The target was a C-type lysozyme inhibitor domain-containing protein from Paracoccus.

Target sequence: MMVKFLAGTALSLIALPLWAEPTLSIPLPLTEEISVLPTEYTCADGEVLKVKYVNAGDNRLAILPIDGTERIFVNVISASGARYVAGEYEWWSKGDTASFTNQLEDQSVQECQSRE

Starting antibody Fv, with heavy (HC) and light (LC) chains each numbered sequentially: VH: EVQLVESGGGLVQPGGSLRLSCAASGFTFSSHPMNWVRQAPGKGLEWVGEIQSKKDGYTTHYAESVKGRFTISRDDSKNSLYLQMNSLKTEDTAVYYCARFVAGFSSYKSAEYAFDPWGQGTTVTVSS VL: DIVMTQTPLSLSVTPGQPASISCKSSQSLLHPSGDNFLNWVLQKPGQSPQRLIYEASNRASGVPDRFSGSGSGTDFTLKISRVEAEDVGVYYCMQLLNAHTFGQGTKLEIK

A model of the two together, with the target as the first chain:
């Protein structure tokens, strides 16, 4: 004897998907595995910065907040550490350190260091 | 104590192949970019190439003189850096050093960037 | 590639006398952070290279205060105020900005 459940009908009216925060998804057909490595930095101003390093074959990204909003930085050519850019901003990762620069502002460099 | 020890050097004929190893200890190997540098007999230092850490996708870069012939790799589980050398030429005869790239804050606003330490070197001789 | 040019390529110095080595780069090594991506490396006879000066002017741990580095951008200088016998070897400048490159080296000998 099958028991019919009606539990789903009332709850569907409470789920307001129009209120959900917008997200970004980029499906890429890749032949290589993806790594996502969260790294926490303490910067010279005492701010804690959470960076996600996404590596998917030749696609290398650093995702970090600018003024409270996540920005995608794209890896560019470098021979020391790794440089990532988003508009006027540069994130230069070098071992356990990194620097954050606004390239349109003089002396706008923020030095940061990861704990581990 | 931080140490790097190269091995795998030897005598090889032109056109041959050789694989060098660099064993690391005394630091968190997986968090540091690594480099190979060579020195031909009686000559100066020549950078061979680098490999980034895992967070930066293990990307490699090479000097033009070795591109397409040499491959740098690492195995973080073994604290080991490798240099695969193919199509060897007599000009590749050198002592090969591995070096750790370090970056950190100094006590005063300065970022510290250096190769430190260097290994003792391993000798590769390419000769008929 | 960033070309690093050292002068002189050889120095012969009486003990106790000063020595000076110039290094010039084909491109500026000064980052907007104010950091110069320039190191000095010493290779003593029969030894592997070792770090001497980082960021153009900072002595590595254990380096005597008679060694000093100066300069910025494209022009850099290493000075030894009073040369000692243990200072013999080959001094290299190297850049760490892009595709790391070395100067030709300056061989320091004692007269």
């Amino acid at each position: 004897m099958m028991v019919k459940f009606l539990a789903g009908t009332a709850l569907s009216l409470i789920a307001l998907p129009l209120w959900a925060e917008p997200t970004l998804s980029i499906p890429l057909p890749l032949t290589e595995e993806i790594s996502v490595l969260p790294t926490e930095y303490t910067c010279a101003d005492g701010e804690v910065l959470k960076v996600k390093y996404v590596n998917a074959g030749d696609n290398r990204l650093a995702i970090l907040p600018i003024d409270g909003t996540e920005r995608i930085f794209v890896n560019v050519i470098s021979a020391s550490g790794a440089r990532y850019v988003a508009g006027e901003y540069e994130w230069w990762s070098k071992g356990d350190t990194a620097s954050f620069t606004n390239q349109l502002e003089d002396q706008s460099v923020q030095e940061c260091q990861s704990r581990e | 104590e931080v140490q790097l020890v190269e091995s795998g050097g030897g005598l090889v004929q032109p056109g041959g192949s050789l694989r060098l190893s660099c064993a690391a200890s005394g630091f968190t190997f997986s968090s540091h970019p690594m480099n190979w540098v060579r020195q031909a007999p009686g000559k100066g230092l020549e950078w061979v190439g680098e490999i980034q850490s895992k967070k930066d996708g293990y990307t490699t870069h090479y000097a033009e003189s070795v591109k397409g012939r040499f491959t740098i790799s690492r195995d973080d589980s073994k604290n080991s850096l490798y240099l695969q050398m193919n199509s060897l030429k007599t000009e590749d005869t050198a002592v090969y050093y591995c070096a750790r790239f370090v970056a950190g804050f100094s006590s005063y606003k300065s970022a510290e960037y250096a190769f430190d330490p260097w290994g003792q070197g391993t000798t590769v001789t390419v000769s008929s | 590639d960033i070309v690093m040019t050292q002068t002189p390529l050889s120095l012969s110095v009486t003990p106790g006398q000063p020595a000076s080595i110039s290094c010039k780069s084909s491109q500026s090594l000064l980052h907007p952070s104010g950091d110069n991506f320039l190191n000095w490396v010493l290779q003593k006879p029969g030894q592997s290279p070792q770090r001497l000066i980082y960021e153009a002017s900072n002595r590595a741990s254990g380096v005597p205060d008679r060694f000093s580095g100066s300069g910025s951008g494209t022009d850099f200088t290493l000075k030894i105020s009073r040369v000692e016998a243990e200072d013999v070897g080959v001094y290299y400048c190297m850049q760490l900005l892009n595709a790391h490159t070395f100067g030709q080296g300056t061989k320091l000998e004692i007269k």

All structures and outcomes here are model predictions, not experimental results.

## Variant 1: LC Phe37→Met

LC Phe37, in CDR-L1, rested against target Trp92. The predicted verdict on methionine was a gain over the starting design.

Met37 kept no stable contact, but HC Glu50 gained a hydrogen bond to the target's Gly81 backbone, and HC His61 met target Ala79 and Ser80, while some other packing lapsed. The flexible side chain may have let the binder settle differently. This variant became the template, the best design so far and the basis for further edits.

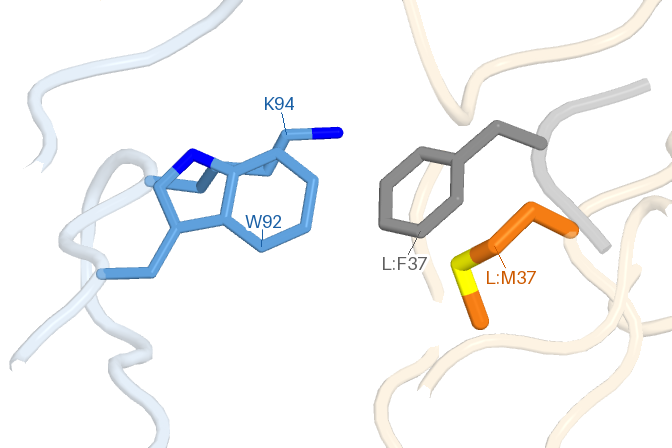
LC Phe37→Met near target Trp92 and Lys94, with the old side chain gray, the new one orange and target residues blue. In every panel, a dashed line is a polar contact in that particular model; the discussion ignores those that don't recur across predictions.

## Variant 2: HC Ala103→Tyr

HC Ala103, in CDR-H3, lay against target Thr97. Tyrosine was predicted to make a far looser binder than the template.

No reliable binding arrangement emerged, so the reason is uncertain. A site suited to a methyl group may have lacked room for a ring.

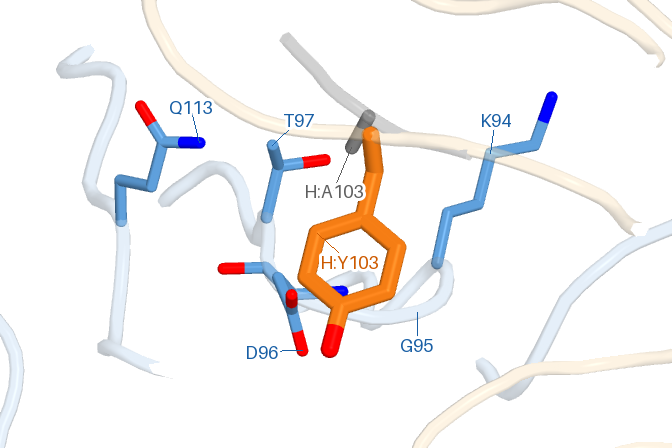
HC Ala103→Tyr laid onto the template's pose, with target Lys94, Gly95, Asp96, Thr97 and Gln113.

## Variant 3: HC Phe101→Leu

HC Phe101, in CDR-H3, contacted target Lys94 and Gly95. The leucine variant's computed affinity was much lower than the template's.

The binder could not be placed with confidence. Leucine is also hydrophobic, so shape probably mattered: a flat ring can cover a lysine's hydrocarbon stem more broadly than a branched side chain can.

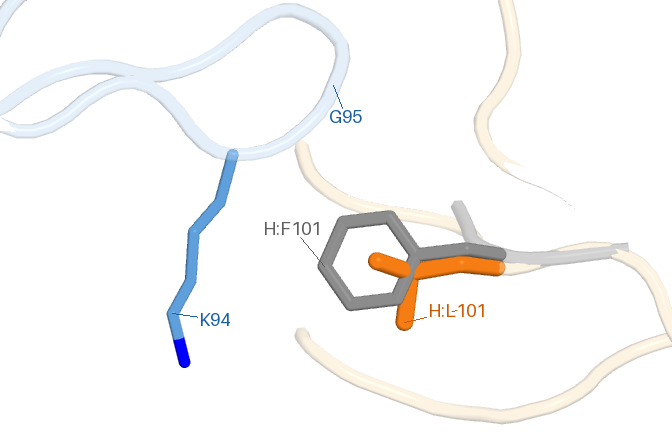
HC Phe101→Leu with target Lys94 and Gly95.

## Variant 4: HC Gln52→Tyr and HC Lys55→Tyr

In CDR-H2, Gln52 touched target Gly81. HC Lys55 lay against target Leu37 and Tyr53, hydrogen-bonded to Ser93 and the Gly95 backbone, and bonded to Asn55 through its own backbone. Modelled target engagement was sharply reduced by the pair.

The complex was too uncertain to read. Tyrosine plausibly could not reproduce lysine's mix of slender packing and polar bonding, although either edit could have been responsible.

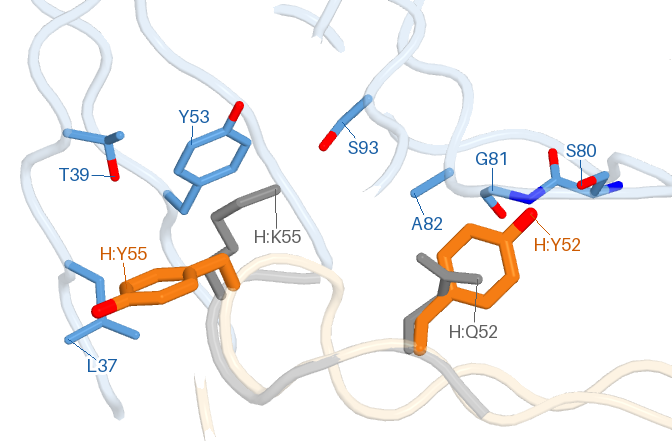
HC Gln52→Tyr and Lys55→Tyr laid onto the template's pose, near target Leu37, Tyr53, Gly81 and Ser93.

## Variant 5: LC His100→Tyr

LC His100, in CDR-L3, hydrogen-bonded to target Ser80. With tyrosine there, predicted binding went up against the template.

Tyr100 packed against Ser80, which now hydrogen-bonded to the LC Ala99 backbone. The larger ring seemingly fitted this target loop better, outweighing contacts lost between HC Tyr113 and target Thr97, and between LC Asn98 and target Ala79. The edit joined the template.

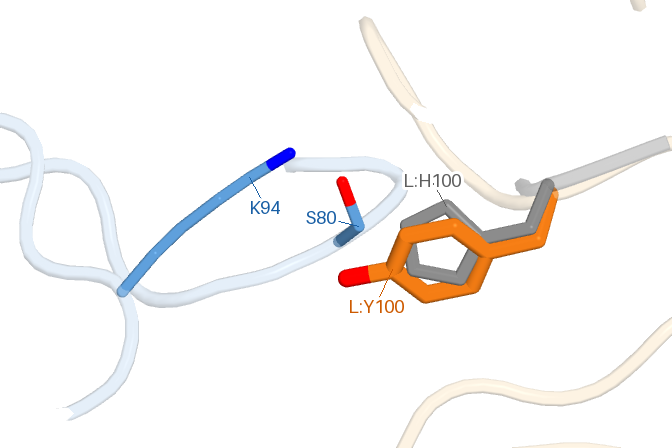
LC His100→Tyr with target Ser80 and Lys94.

## Variant 6: HC Phe105→Tyr

HC Phe105, in CDR-H3, leaned on target Glu111 and Gln113, its backbone hydrogen-bonding to the latter. Tyrosine seemed to leave predicted affinity about where it was.

Tyr105 only grazed Gln113. Losing those contacts at no evident cost suggested that they contributed little. The template kept phenylalanine.

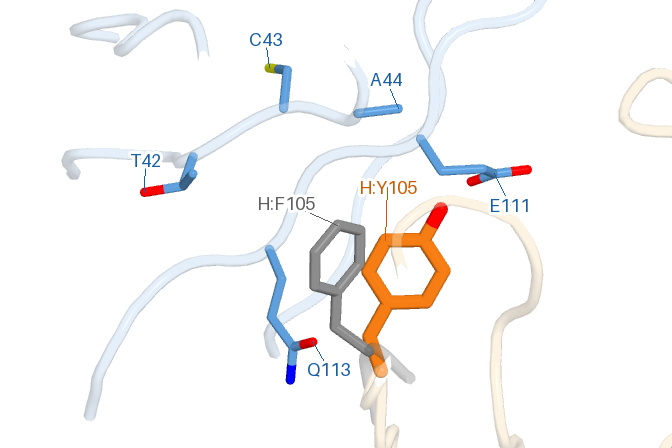
HC Phe105→Tyr with target Thr42, Cys43, Ala44, Glu111 and Gln113.

## Variant 7: HC Pro33→Leu and HC Ala111→Pro

Pro33, in CDR-H1, sat against target Gly95, while Ala111, in CDR-H3, brushed target Glu111. The computed verdict on the pair was a gain.

HC Leu33 reached target Lys94, HC Pro111 packed against target Glu111, and HC Ser31 formed a backbone-to-backbone hydrogen bond with target Asp96, though some hydrogen bonds elsewhere disappeared. Leucine may have covered the lysine's stem while proline stiffened CDR-H3, but their contributions could not be separated. Both were carried forward.

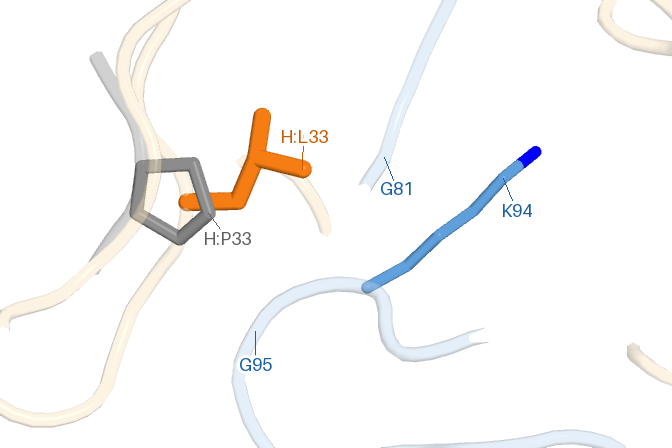
HC Pro33→Leu with target Gly81, Lys94 and Gly95.

## Variant 8: HC His32→Tyr and HC Asp56→Leu

His32, in CDR-H1, skimmed target Gly95, Asp96 and Glu116. Asp56, in CDR-H2, touched target Ala82 and hydrogen-bonded to Tyr84 and Ser93. Together, the edits were predicted to give a much looser binder.

HC Tyr32 found no lasting partner. HC Leu56 lay against target Tyr53 and Ser93 without aspartate's hydrogen bonds, and the bond from HC Ser31 to target Asp96 vanished. Leucine cannot satisfy hydroxyl groups, a likely cost, though neither edit was isolated.

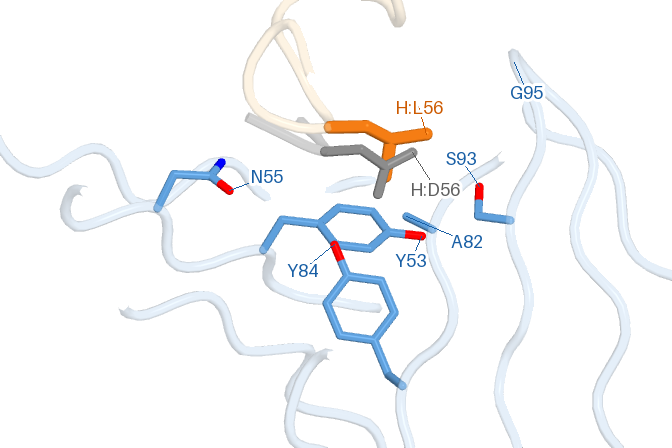
HC Asp56→Leu with target Tyr53, Ala82, Tyr84 and Ser93.

## Variant 9: HC His32→Phe and HC Tyr108→Phe

HC His32 made only the light contacts just described. Tyr108, in CDR-H3, touched target Ala44 and shared a backbone hydrogen bond with target Glu111. The variant's expected affinity was about the same as the template's.

HC Phe32 stayed peripheral, while HC Phe108 kept the backbone bond and spread across target Thr42, Cys43 and Ala44. The tyrosine hydroxyl appeared dispensable, unless the edits offset each other. Neither was kept.

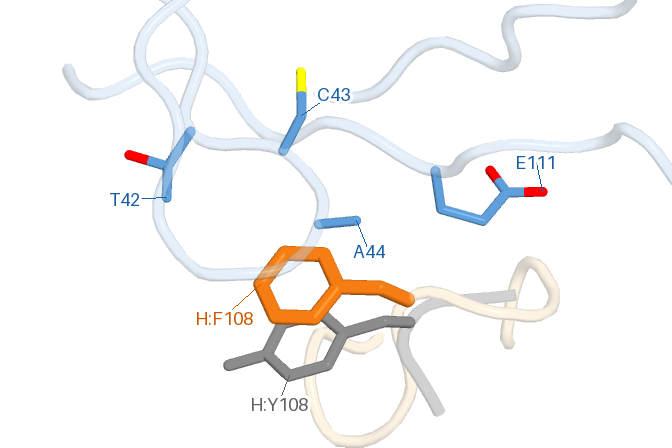
HC Tyr108→Phe with target Thr42, Cys43, Ala44 and Glu111.

## Variant 10: HC Thr28→Asp and LC Gly34→Asn

Thr28, in CDR-H1, touched target Glu116, and Gly34, in CDR-L1, had no consistent contact. Modelled engagement remained comparable to the template's.

HC Asp28 lost Glu116, perhaps through like-charge repulsion, and LC Asn34 just reached target Gln107. Both positions were probably too peripheral to matter much, and the template was unchanged.

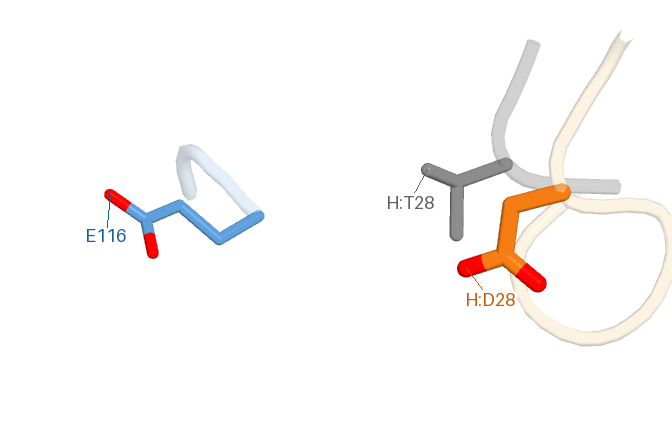
HC Thr28→Asp with target Glu116.

## Variant 11: HC Tyr113→Thr and LC Leu97→Tyr

Tyr113, in CDR-H3, packed against target Lys94, while Leu97, in CDR-L3, lightly touched target Trp92 and Lys94. With both edits, predicted binding went down.

HC Thr113 merely brushed target Asp96 and Gln113, and LC Tyr97 made only glancing contacts. HC Phe101 also left Lys94, and HC Ser31 lost its bond to Asp96. Reduced aromatic cover of the lysine may explain the loss, but the LC edit could have contributed.

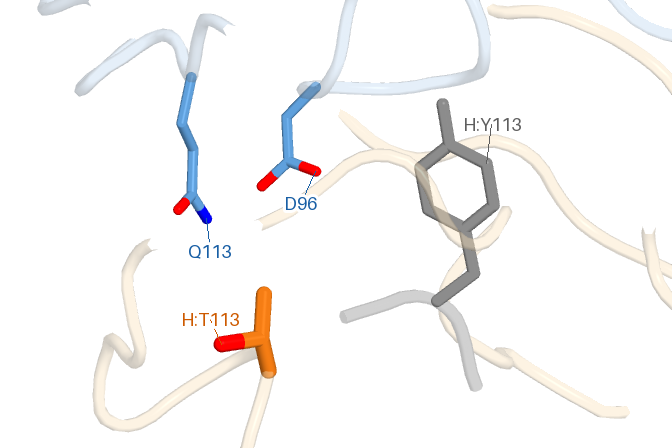
HC Tyr113→Thr with target Asp96 and Gln113, the template laid onto the variant's pose.

## Variant 12: HC Phe105→Leu and LC Asn98→Asp

In this template, HC Phe105 lay against target Cys112 and Gln113. Asn98, in CDR-L3, grazed target Ala79 and Ser80. The pair appeared to leave computed affinity higher.

HC Leu105 held no persistent contact, LC Asp98 still only grazed the same residues, and the HC Ala103 backbone lost a hydrogen bond to target Gln113. The contacts did not explain the gain, and neither edit could be credited alone. Both entered the template.

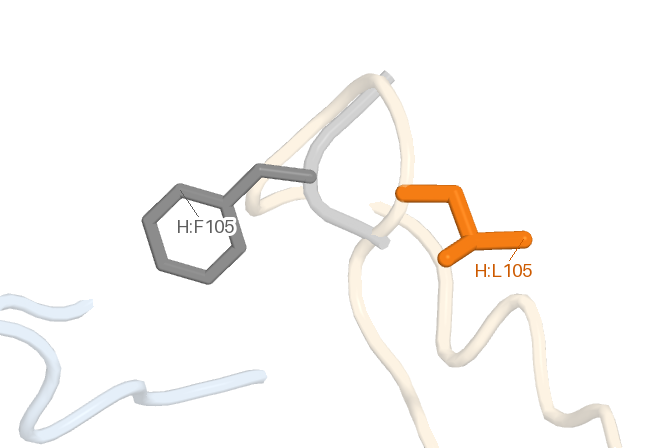
HC Phe105→Leu, the earlier template laid onto the variant's pose, with no target residue near enough to draw.

## Variant 13: HC Asp56→Leu and HC Tyr108→Phe

HC Asp56 still bonded to target Tyr84 and Ser93, and HC Tyr108 covered target Thr42, Ala44 and Gln113. The predicted verdict was a large loss.

HC Phe108 packed broadly, but HC Leu56 again traded hydrogen bonds for packing, and neighbouring Lys55 lost its bond to target Ser93. Asp56→Leu was the likelier cause: although never tried alone, it fared badly with different partners, whereas Tyr108→Phe had been tolerated in variant 9.

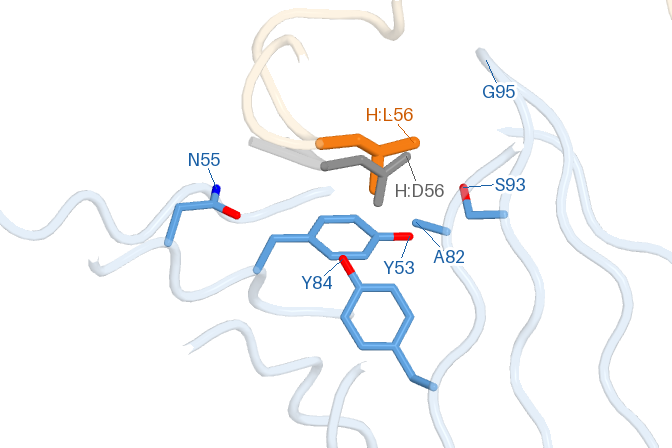
HC Asp56→Leu among target Tyr53, Asn55, Ala82, Tyr84, Ser93 and Gly95.

## Variant 14: LC Ala99→Phe

LC Ala99, in CDR-L3, sat against target Ala79, its backbone hydrogen-bonded to Ser80. Phenylalanine was predicted to loosen binding greatly.

Phe99 touched both residues, but the hydrogen bond was gone. HC His61 lost its bond to the target's Ser78 backbone, and HC Leu33 left target Lys94. The ring probably wedged a close-fitting region apart, at a cost that new contacts from LC His31 did not repay.

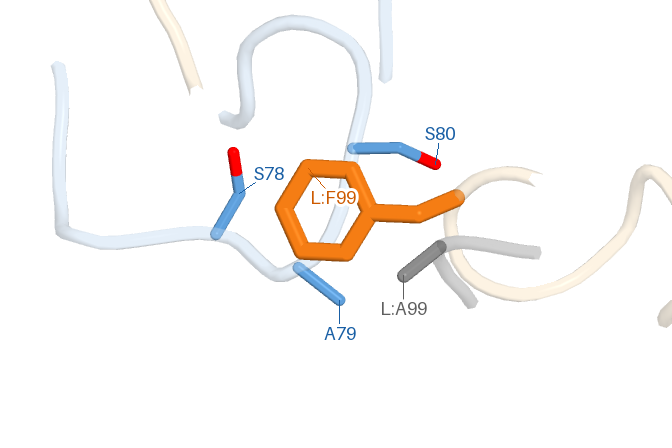
LC Ala99→Phe with target Ser78, Ala79 and Ser80.

## What the predictions favored

Variant 12 was best overall, with predicted binding far better than the start's. It carried HC Pro33→Leu, Phe105→Leu and Ala111→Pro, with LC Phe37→Met, Asn98→Asp and His100→Tyr.

Final sequence: VH: EVQLVESGGGLVQPGGSLRLSCAASGFTFSSHLMNWVRQAPGKGLEWVGEIQSKKDGYTTHYAESVKGRFTISRDDSKNSLYLQMNSLKTEDTAVYYCARFVAGLSSYKSPEYAFDPWGQGTTVTVSS VL: DIVMTQTPLSLSVTPGQPASISCKSSQSLLHPSGDNMLNWVLQKPGQSPQRLIYEASNRASGVPDRFSGSGSGTDFTLKISRVEAEDVGVYYCMQLLDAYTFGQGTKLEIK

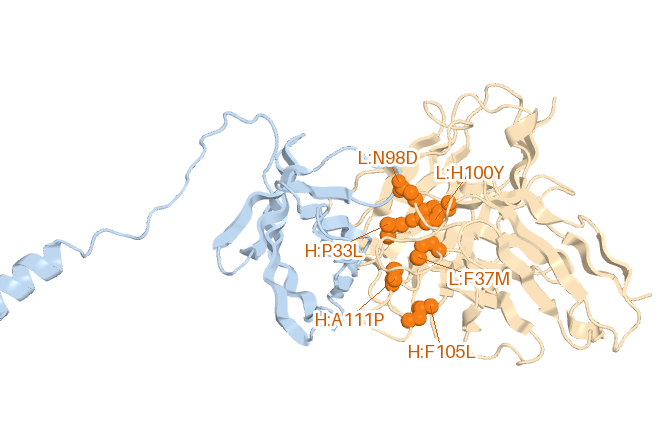
The final complex, target pale blue and binder pale orange, with side chains that differ from the start as orange spheres.

The predictions favored a polar CDR-H2 anchor, with HC Lys55 and Asp56 bonding to target Ser93 and the aspartate also to Tyr84. Around target Lys94 they favored aromatic rings at HC 101 and 113, accompanied by HC Leu33. The target loop from Ser78 to Gly81 was best met by LC Tyr100 and a small LC Ala99, with hydrogen bonds from HC Glu50 and framework His61.

HC 28, 105 and 108 appeared more tolerant, and extra contacts alone did not signal better predicted binding. The changes to avoid were bulky rings at HC 103 or LC 99, loss of the ring at HC 101 and, on the evidence of paired edits, aromatic or hydrophobic replacements for the charged residues at HC 55 and 56.